Side-chain substitutions in a minibinder against the FdhE homolog

The target is Protein FdhE homolog, or possibly one domain of it.

Target sequence: MNSIRPTPIDQRSGGIERIEPLLRPHLEGLYSGRAARLEALAADHPMADYLRFTAAIARAQQRLLEQLPLPAKVNAQLELHDQAPLATAQLPRDPYWRCLLQELLEQLHGDAPAPVQAVIEDLQNSSQERLEMLADALLSGRYEAVGSDRALFLWSALALYWTQLAARLPLHASTGENRQLCPVCAQAPSASVILGGLRYLHCSLCESRWHMVRLKCSNCEQTDKLDYWSLDSKDATLKAESCGDCHSYLKVLYLDRDRELEVVADDLASLALDAELEREGFARSGQHPLLFPG

The site combines helices and loops. On one side, the target's Tyr50, Phe53, Val116, Leu152 and Phe153 form a hydrophobic patch edged by Asp49 and Asp149. On the other, a target helix presents Leu271, Ala272 and Ala275 among charged residues. The target's C-terminal loop, Leu290 to Gly294, offers both nonpolar side chains and backbone groups. The starting binder is an 80-residue helical minibinder that meets this surface with its first two helices.

Starting sequence: MDDKEILKLLKRNYKFIKRYKKFFEFIFAFDGDEWIEIFKDALEEIKEEEDFDEDDEDDEEIKEIIEYFLDILDKKLKKK

Co-folded model of the target and the binder:
């Protein structure tokens, strides 16, 4: 008798048996969980007021998801490709995203201090043409042309739009040549997460997660100059991975070790770690949805 | 935290703050009156330092960053 393959992996226990290459966003509880974590992290935090304001953004996103969900017509207009089917550079935006923006701004106005109210009012008074130009600039990484203050609100509305599209995709997206970018929308990751020992990159815009093998730089894929940093000296469940080849870093959140971690909230609240990495000559390789350069 | 510790943190992190300059403008605006006083005190502390060197790029950049935030915060808060 010739050799026969062993019994299927479903009879083995423990370890990694099957790797899902793409995890779609799970809308139920996403924004409400993020808001609750931001509120909890705000206690005794140097950025408490900002964290509470970003929690208000997340609560508004949750409210809009329930009250103004993605119209069915938007899905019918999609021409989906295998690689980056929702690529932000190619996908036409339905005006619905501007409806999300206007409702988001209206809900946040009363919670904002006067300088922030001025930013909200500037966006509320902007023409649709200007809003589309700002969205194009923002999604193409031209942060200085947008400004971090406007970017916060624009990204939050665009993220709600893209996350709903990603949750409803009829087809699986596949990784292309640019494995450092989201295979659904082509945007940069915000962070890495560890789930069951596997590394997934978390998309900054559409909240999808895609697998990338551990122990290689998520940005340049080199392996020789990786270092790990934490604010606590050992079993920290949030770290930064730096790469000495491309001089970048990205946060790593061990979700399988700490169930209270939220990928966006805990990343933002650990800003002291970002300051340490920047002092050492590293720059974030991705984009955090609540922290814009410029 | 006292003024000397705040200046030390600013000196330690000024490149990061400069990279995210607009973000920090946004953050500081939430407690802008308090930050104006902090930055004024930091500038006075710099004037009193024996080691401050106006020809040193790092020393001058720290001063310029503090002056930038003071100007922006003063403008934003006067609109109230």
């Amino acid at each position: 008798m010739n050799s026969i393959r062993p019994t299927p992996i479903d009879q083995r226990s423990g370890g990694i048996e099957r790797i899902e290459p793409l995890l779609r966003p799970h809308l139920e509880g996403l924004y409400s969980g993020r808001a609750a974590r931001l509120e909890a992290l705000a206690a005794d935090h140097p950025m408490a007021d900002y964290l509470r304001f970003t929690a208000a953004i997340a609560r508004a996103q949750q409210r809009l998801l329930e009250q103004l969900p993605l119209p069915a017509k938007v899905n019918a207009q999609l021409e989906l490709h295998d690689q980056a089917p929702l690529a932000t550079a190619q996908l036409p935006r339905d005006p619905y995203w501007r409806c999300l923006l206007q409702e988001l701004l209206e809900q946040l106005h009363g919670d904002a201090p006067a300088p922030v109210q001025a930013v909200i009012e500037d966006l509320q008074n902007s023409s649709q043409e200007r809003l589309e130009m700002l969205a194009d600039a923002l999604l193409s990484g031209r942060y200085e042309a947008v400004g971090s203050d406007r970017a916060l609100f624009l990204w939050s509305a665009l993220a709600l739009y893209w996350t709903q599209l990603a949750a409803r995709l009829p087809l699986h997206a596949s990784t292309g040549e640019n494995r450092q970018l989201c295979p659904v929308c082509a945007q940069a990751p915000s962070a890495s997460v560890i789930l069951g020992g596997l590394r997934y990159l978390h998309c900054s815009l559409c909240e999808s997660r895609w697998h990338m093998v551990r122990l290689k730089c998520s940005n340049c894929e080199q392996t020789d100059k990786l270092d790990y940093w934490s604010l606590d000296s050992k079993d920290a469940t949030l770290k930064a991975e730096s790469c000495g080849d491309c001089h970048s870093y990205l946060k790593v959140l061990y979700l399988d070790r700490d169930r209270e971690l939220e990928v966006v909230a805990d990343d933002l609240a650990s800003l002291a770690l970002d300051a340490e990495l920047e002092r050492e000559g590293f720059a974030r390789s991705g984009q955090h949805p609540l922290l814009f350069p410029g | 935290m006292d003024d000397k510790e705040i200046l030390k943190l600013l000196k330690r992190n000024y490149k990061f703050i400069k990279r995210y300059k607009k973000f920090f403008e946004f953050i500081f605006a939430f407690d802008g009156d308090e930050w104006i006083e902090i930055f004024k005190d930091a500038l006075e502390e710099i004037k009193e330092e024996e080691d401050f060197d106006e020809d040193d790029e790092d020393d001058e950049e720290i001063k310029e960053i503090i002056e930038y935030f003071l100007d922006i915060l003063d403008k934003k808060l006067k609109k109230k």

Every structure here is predicted, and every change in binding is computed from such structures rather than measured. Each mutant is built on and compared with the template, meaning the best design so far.

The first mutant combines F16K, D31I and K76M. The binder's Phe16 lies against the target's Leu271, Asp274, Ala275 and Glu278, Asp31 sits near the like-charged target Asp49, and Lys76 grazes target Pro115. The mutant is expected to reduce affinity. Lys16 reaches only Glu278, the other new residues make no lasting contact, and the binder's Arg19 loses its salt bridge to Glu278. Lysine probably covers the nonpolar face of the target helix poorly, though its effect is not isolated.

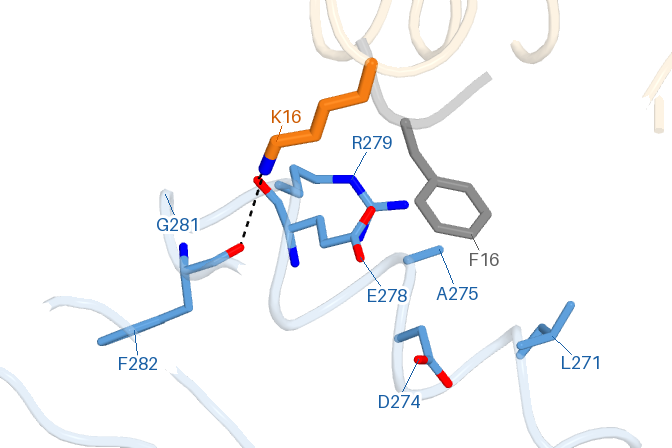
F16K beside the target's Leu271, Ala275 and Glu278, with the old side chain gray, the new one orange and target residues blue. Each close-up shows one of several predicted models, with close polar atoms joined by dashes; the text goes by what most predictions agree on, which may be fewer bonds.

F16M and F23A replace the same Phe16 along with Phe23, which extends from the binder's second helix to the target's Met47, Tyr50 and Leu291. Predicted affinity is about the same, and the template stays. Met16 keeps the phenylalanine's partners, suggesting that a ring is unnecessary there. Ala23 gives up its packing but forms a backbone hydrogen bond to target Ser148, and the binder's Phe26 gains target Phe153, which may compensate.

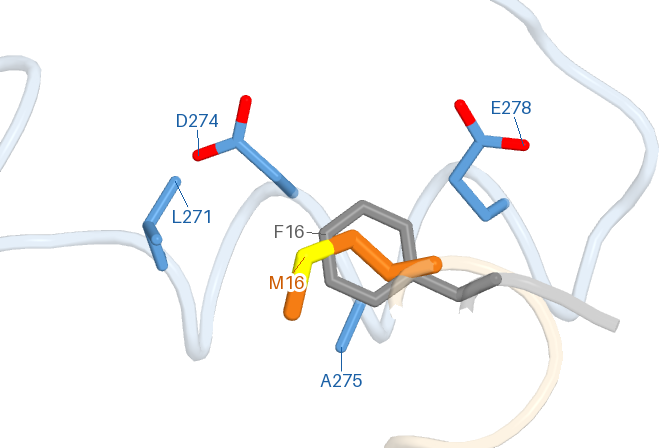
F16M beside the target's Leu271, Asp274, Ala275 and Glu278.

F23E and F30Q both fall in the binder's second helix. Phe23 and Phe30 share target Tyr50, and Phe30 also meets the target's Asp49, Phe53, Pro113 and Val116. This pair is expected to reduce affinity greatly. The mutant cannot be placed reliably on the target, so its contacts are unknown. A plausible cause is the cost of burying charged and polar groups against a largely hydrophobic surface.

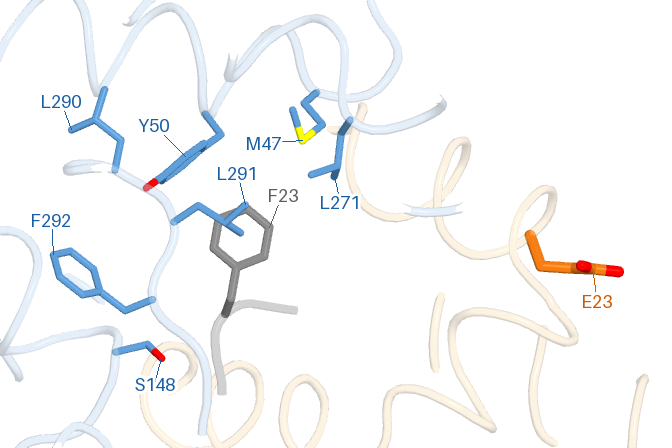
F23E, laid onto the template's pose, near the target's Met47, Tyr50 and Leu291.

Another mutant of that helix carries F23Y, F24K and F26Y. Beside the binder's Phe23, Phe24 only brushes target Leu271, while Phe26 rests on the target's Tyr50, Val116, Asp149 and Leu152. A large reduction in affinity is expected, again without a dependable binding geometry. The added hydroxyls may lack partners, or lysine may disturb the binder's own packing, but neither idea can be checked against contacts.

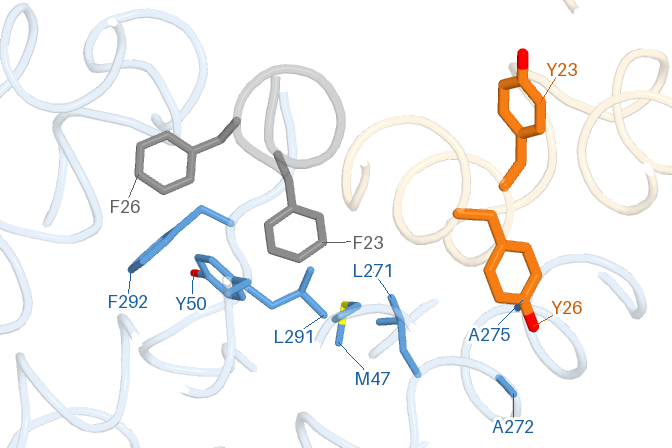
F26Y and F23Y, laid onto the template's pose, near the target's Met47, Tyr50, Leu271 and Leu291.

A29T comes paired with I62V. The binder's Ala29, late in the second helix, touches target Pro115, whereas Ile62 in the fourth helix has no stable target contact. The pair is expected to enhance affinity, and both substitutions enter the template. Thr29 still meets Pro115, and the binder's Phe23 now reaches target Leu271. The larger threonine may fit the proline more closely, or Val62 may adjust how the helices pack.

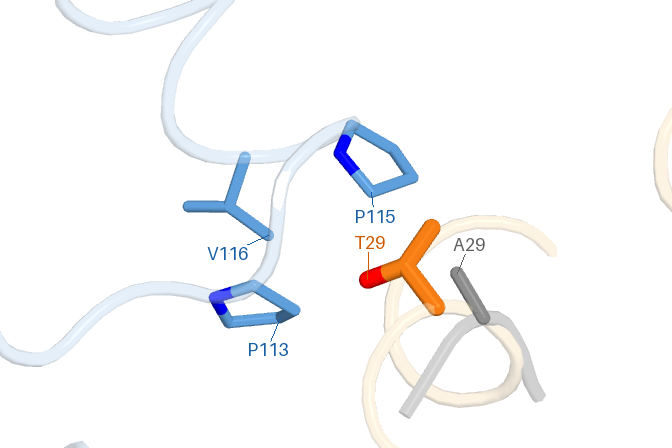
A29T beside the target's Pro113, Pro115 and Val116.

R12S and Y20H alter the binder's first helix and the following loop. In this template, Arg12 forms a salt bridge with target Glu276 while lying against the like-charged target Arg279, and Tyr20 covers the target's Leu291, Phe292 and Pro293. These substitutions are expected to reduce affinity. Ser12 makes a backbone hydrogen bond to Arg279 but has no salt bridge, and His20 misses Phe292. Either loss could be responsible.

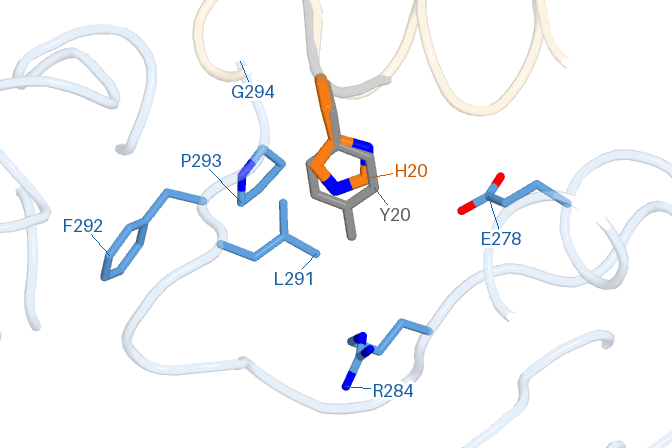
Y20H beside the target's Leu291, Phe292 and Pro293.

K15H and K22R exchange two binder lysines. Lys15 in the first helix leans on target Glu278, and Lys22 in the second lies against target Gly294, their backbones hydrogen bonded. Reduced affinity is expected. Arg22 keeps those contacts and adds a salt bridge to target Asp149, but His15 no longer engages the target. An exposed salt bridge often contributes little, and this one may not repay the loss of a positive charge near Glu278.

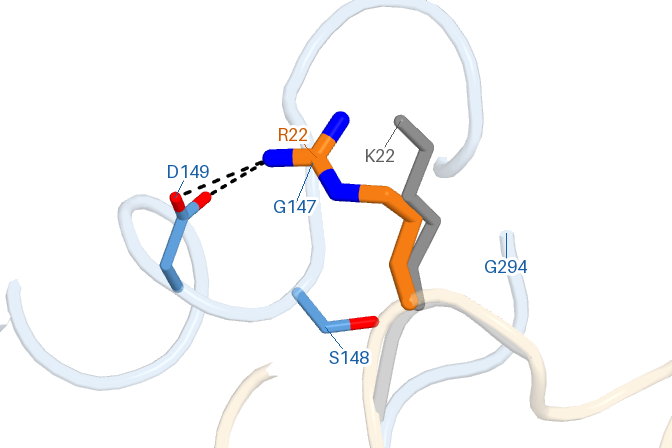
K22R beside the target's Ser148, Asp149 and Gly294.

R12P and F26L replace the binder arginine that pairs with target Glu276 and the ring that spans the target's Tyr50, Val116, Asp149 and Leu152. This mutant is expected to reduce affinity. Pro12 touches only target Arg279, and Leu26 retains just Tyr50 and Asp149. Proline removes the salt bridge and may strain the first helix, while leucine covers less surface; this mutant alone cannot separate those effects.

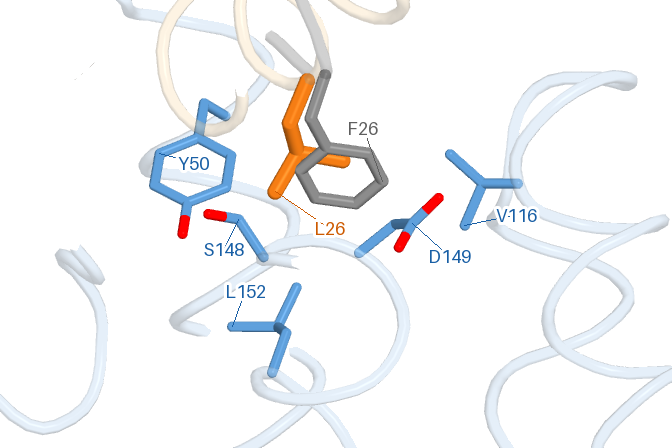
F26L beside the target's Tyr50, Val116, Asp149 and Leu152.

K22T, F23M and F30E run along the binder's second helix. Lys22 holds target Gly294, Phe23 meets the target's Met47, Tyr50, Leu271 and Leu291, and Phe30 covers the target's Tyr50, Phe53, Pro113 and Val116. Together they are expected to reduce affinity sharply. Met23 preserves its predecessor's contacts, but Thr22 loses Gly294, and Glu30 leaves the hydrophobic patch to lie against target Asp49. Lost packing and repulsion between the two carboxylates are likely contributors.

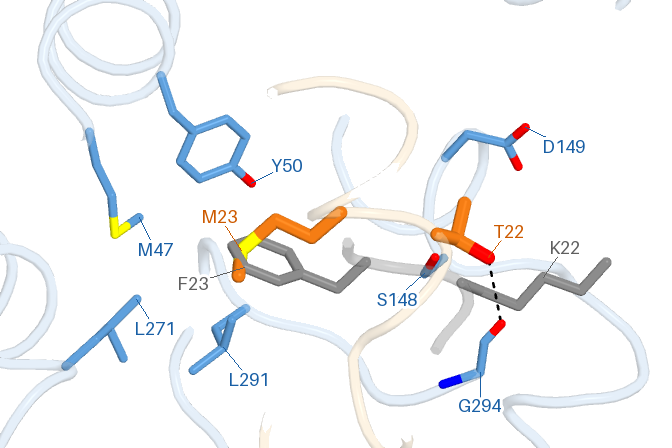
F23M and K22T beside the target's Met47, Tyr50, Leu291 and Gly294.

Y20I, K22T and F30L change the binder's tyrosine on target Leu291 to Pro293, its lysine on target Gly294 and its phenylalanine on the patch around target Phe53. The expected result is much lower affinity, and no trustworthy complex emerges. Leucine keeps binder position 30 nonpolar, so hydrophobicity alone may not suffice there, although the other two substitutions could equally explain the loss.

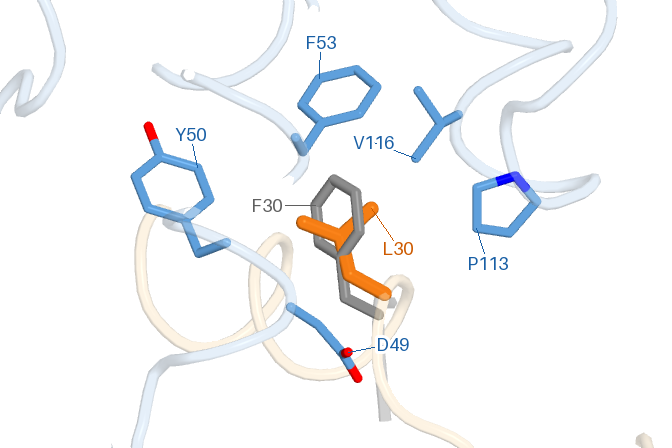
F30L beside the target's Tyr50, Phe53, Pro113 and Val116.

N13F, F16L and F23H involve both of the binder's contact helices. Asn13 only skims target Ala275, Phe16 lies along the same target helix, and Phe23 sits among the target's Met47, Tyr50, Leu271 and Leu291. The mutant is expected to enhance affinity greatly, and all three substitutions join the template. Phe13 covers the target's Leu271, Ala272 and Ala275, while Leu16 keeps the old ring's partners. His23 nestles against the target's Ser148, Leu291 and Phe292, hydrogen bonding to Tyr50 and to the backbone of Leu290 and Phe292. Added nonpolar burial and an imidazole that satisfies nearby polar groups are both plausible sources of the gain.

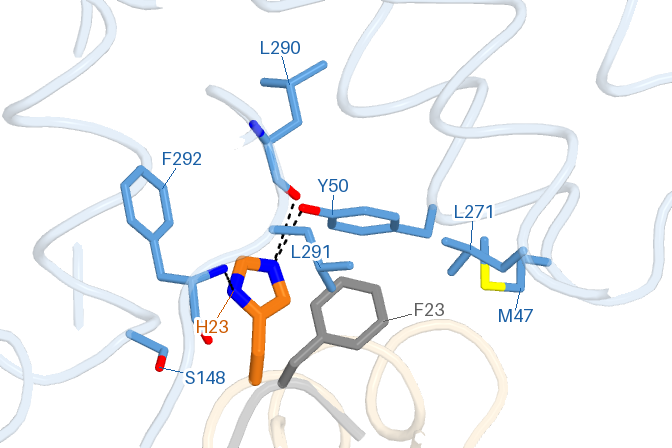
F23H beside the target's Tyr50, Ser148, Leu290, Leu291 and Phe292.

Y20W and H23V act on the binder's Tyr20, which lies along the target's C-terminal loop, and His23, which links that loop to target Tyr50. A steep reduction in affinity is expected. Trp20 keeps only target Leu291, Val23 meets only target Phe292, and the binder's Arg19 loses its backbone bond to target Gly294. Valine cannot reproduce histidine's side-chain hydrogen bonds, and tryptophan may be too bulky to follow the loop.

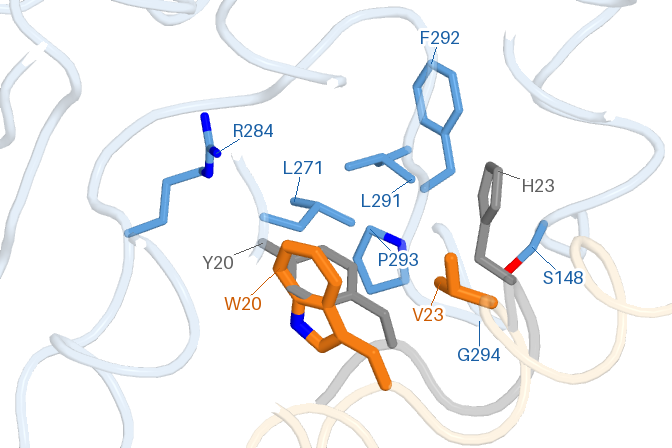
H23V and Y20W beside the target's Ser148, Leu291, Phe292 and Pro293.

F13V and L16M change the binder's first helix, where Phe13 and Leu16 share the target's Leu271 and Ala275. Affinity is expected to hold roughly steady, and the template is retained. Val13 touches only Ala275, while Met16 keeps all of leucine's partners. The ring at position 13 thus looks dispensable, which points indirectly to His23 as an important part of the earlier gain.

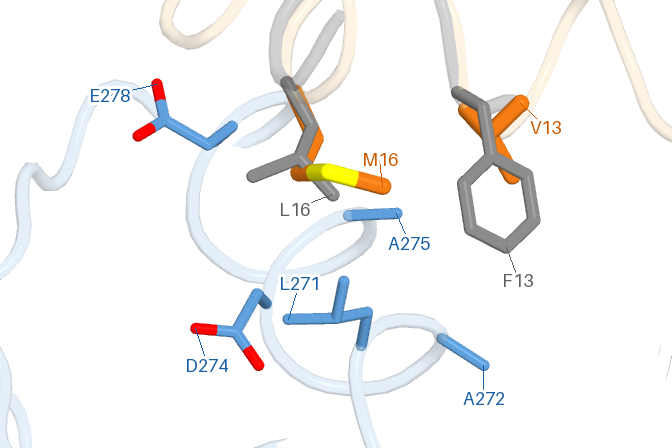
L16M and F13V beside the target's Leu271, Ala272, Ala275 and Glu278.

F26L is also tried with L77Q. The binder's Phe26 now touches the target's Tyr50, Val116, Asp149, Leu152 and Phe153, and Leu77 in the fourth helix grazes target Pro115. Little change in affinity is expected, and neither substitution is kept. Leu26 retains only Asp149, though the binder's His23 adds contacts with target Tyr50 and Ser148, and Thr29 reaches target Pro113. This tolerance suggests that proline drove the loss in the R12P and F26L mutant, although the templates differ.

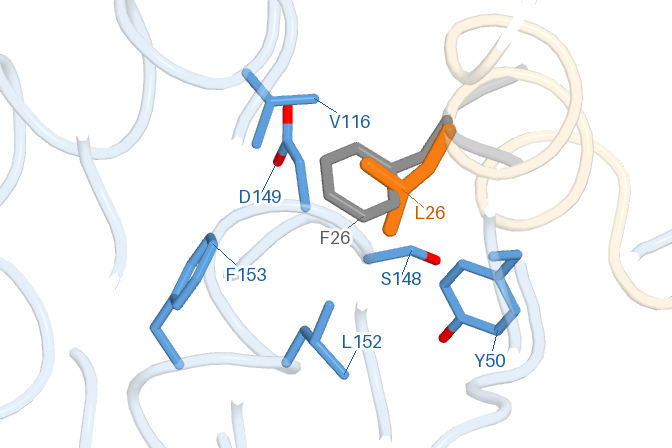
F26L beside the target's Tyr50, Val116, Asp149, Leu152 and Phe153.

The best design carries N13F, F16L, F23H, A29T and I62V. It is expected to have much higher affinity than the starting binder, and its interface is predicted with confidence.

Final sequence: MDDKEILKLLKRFYKLIKRYKKHFEFIFTFDGDEWIEIFKDALEEIKEEEDFDEDDEDDEEVKEIIEYFLDILDKKLKKK

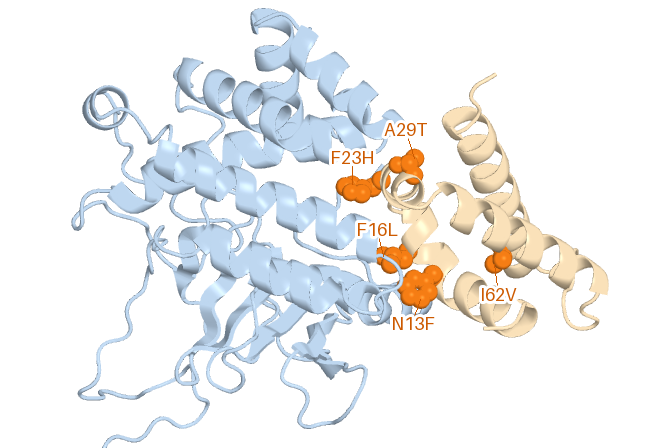
The whole final complex, with the target pale blue, the binder pale orange and the side chains that differ from the start as orange spheres.

The predictions favor a binder with nonpolar contacts on both sides of the site and hydrogen bonds between them. At binder position 23 they favor histidine, bridging the target's Tyr50 and C-terminal backbone. Against the target helix bearing Leu271, they favor hydrophobic residues with latitude in shape: phenylalanine or valine at binder position 13, and leucine or methionine at 16. Binder position 26 accepts phenylalanine or, alongside His23, leucine, and threonine at 29 sits well against target Pro115.

The predictions also favor keeping the binder's aromatic Tyr20 and Phe30, its Lys22 at target Gly294, and its Arg12, Lys15 and Arg19 facing the target's Glu276 and Glu278. They disfavor mutants with a charge at binder position 16 or 23, a polar or acidic residue at 30, or weakened contact with the target's C-terminal loop. Because every mutant combines substitutions, each preference for a single position remains an inference.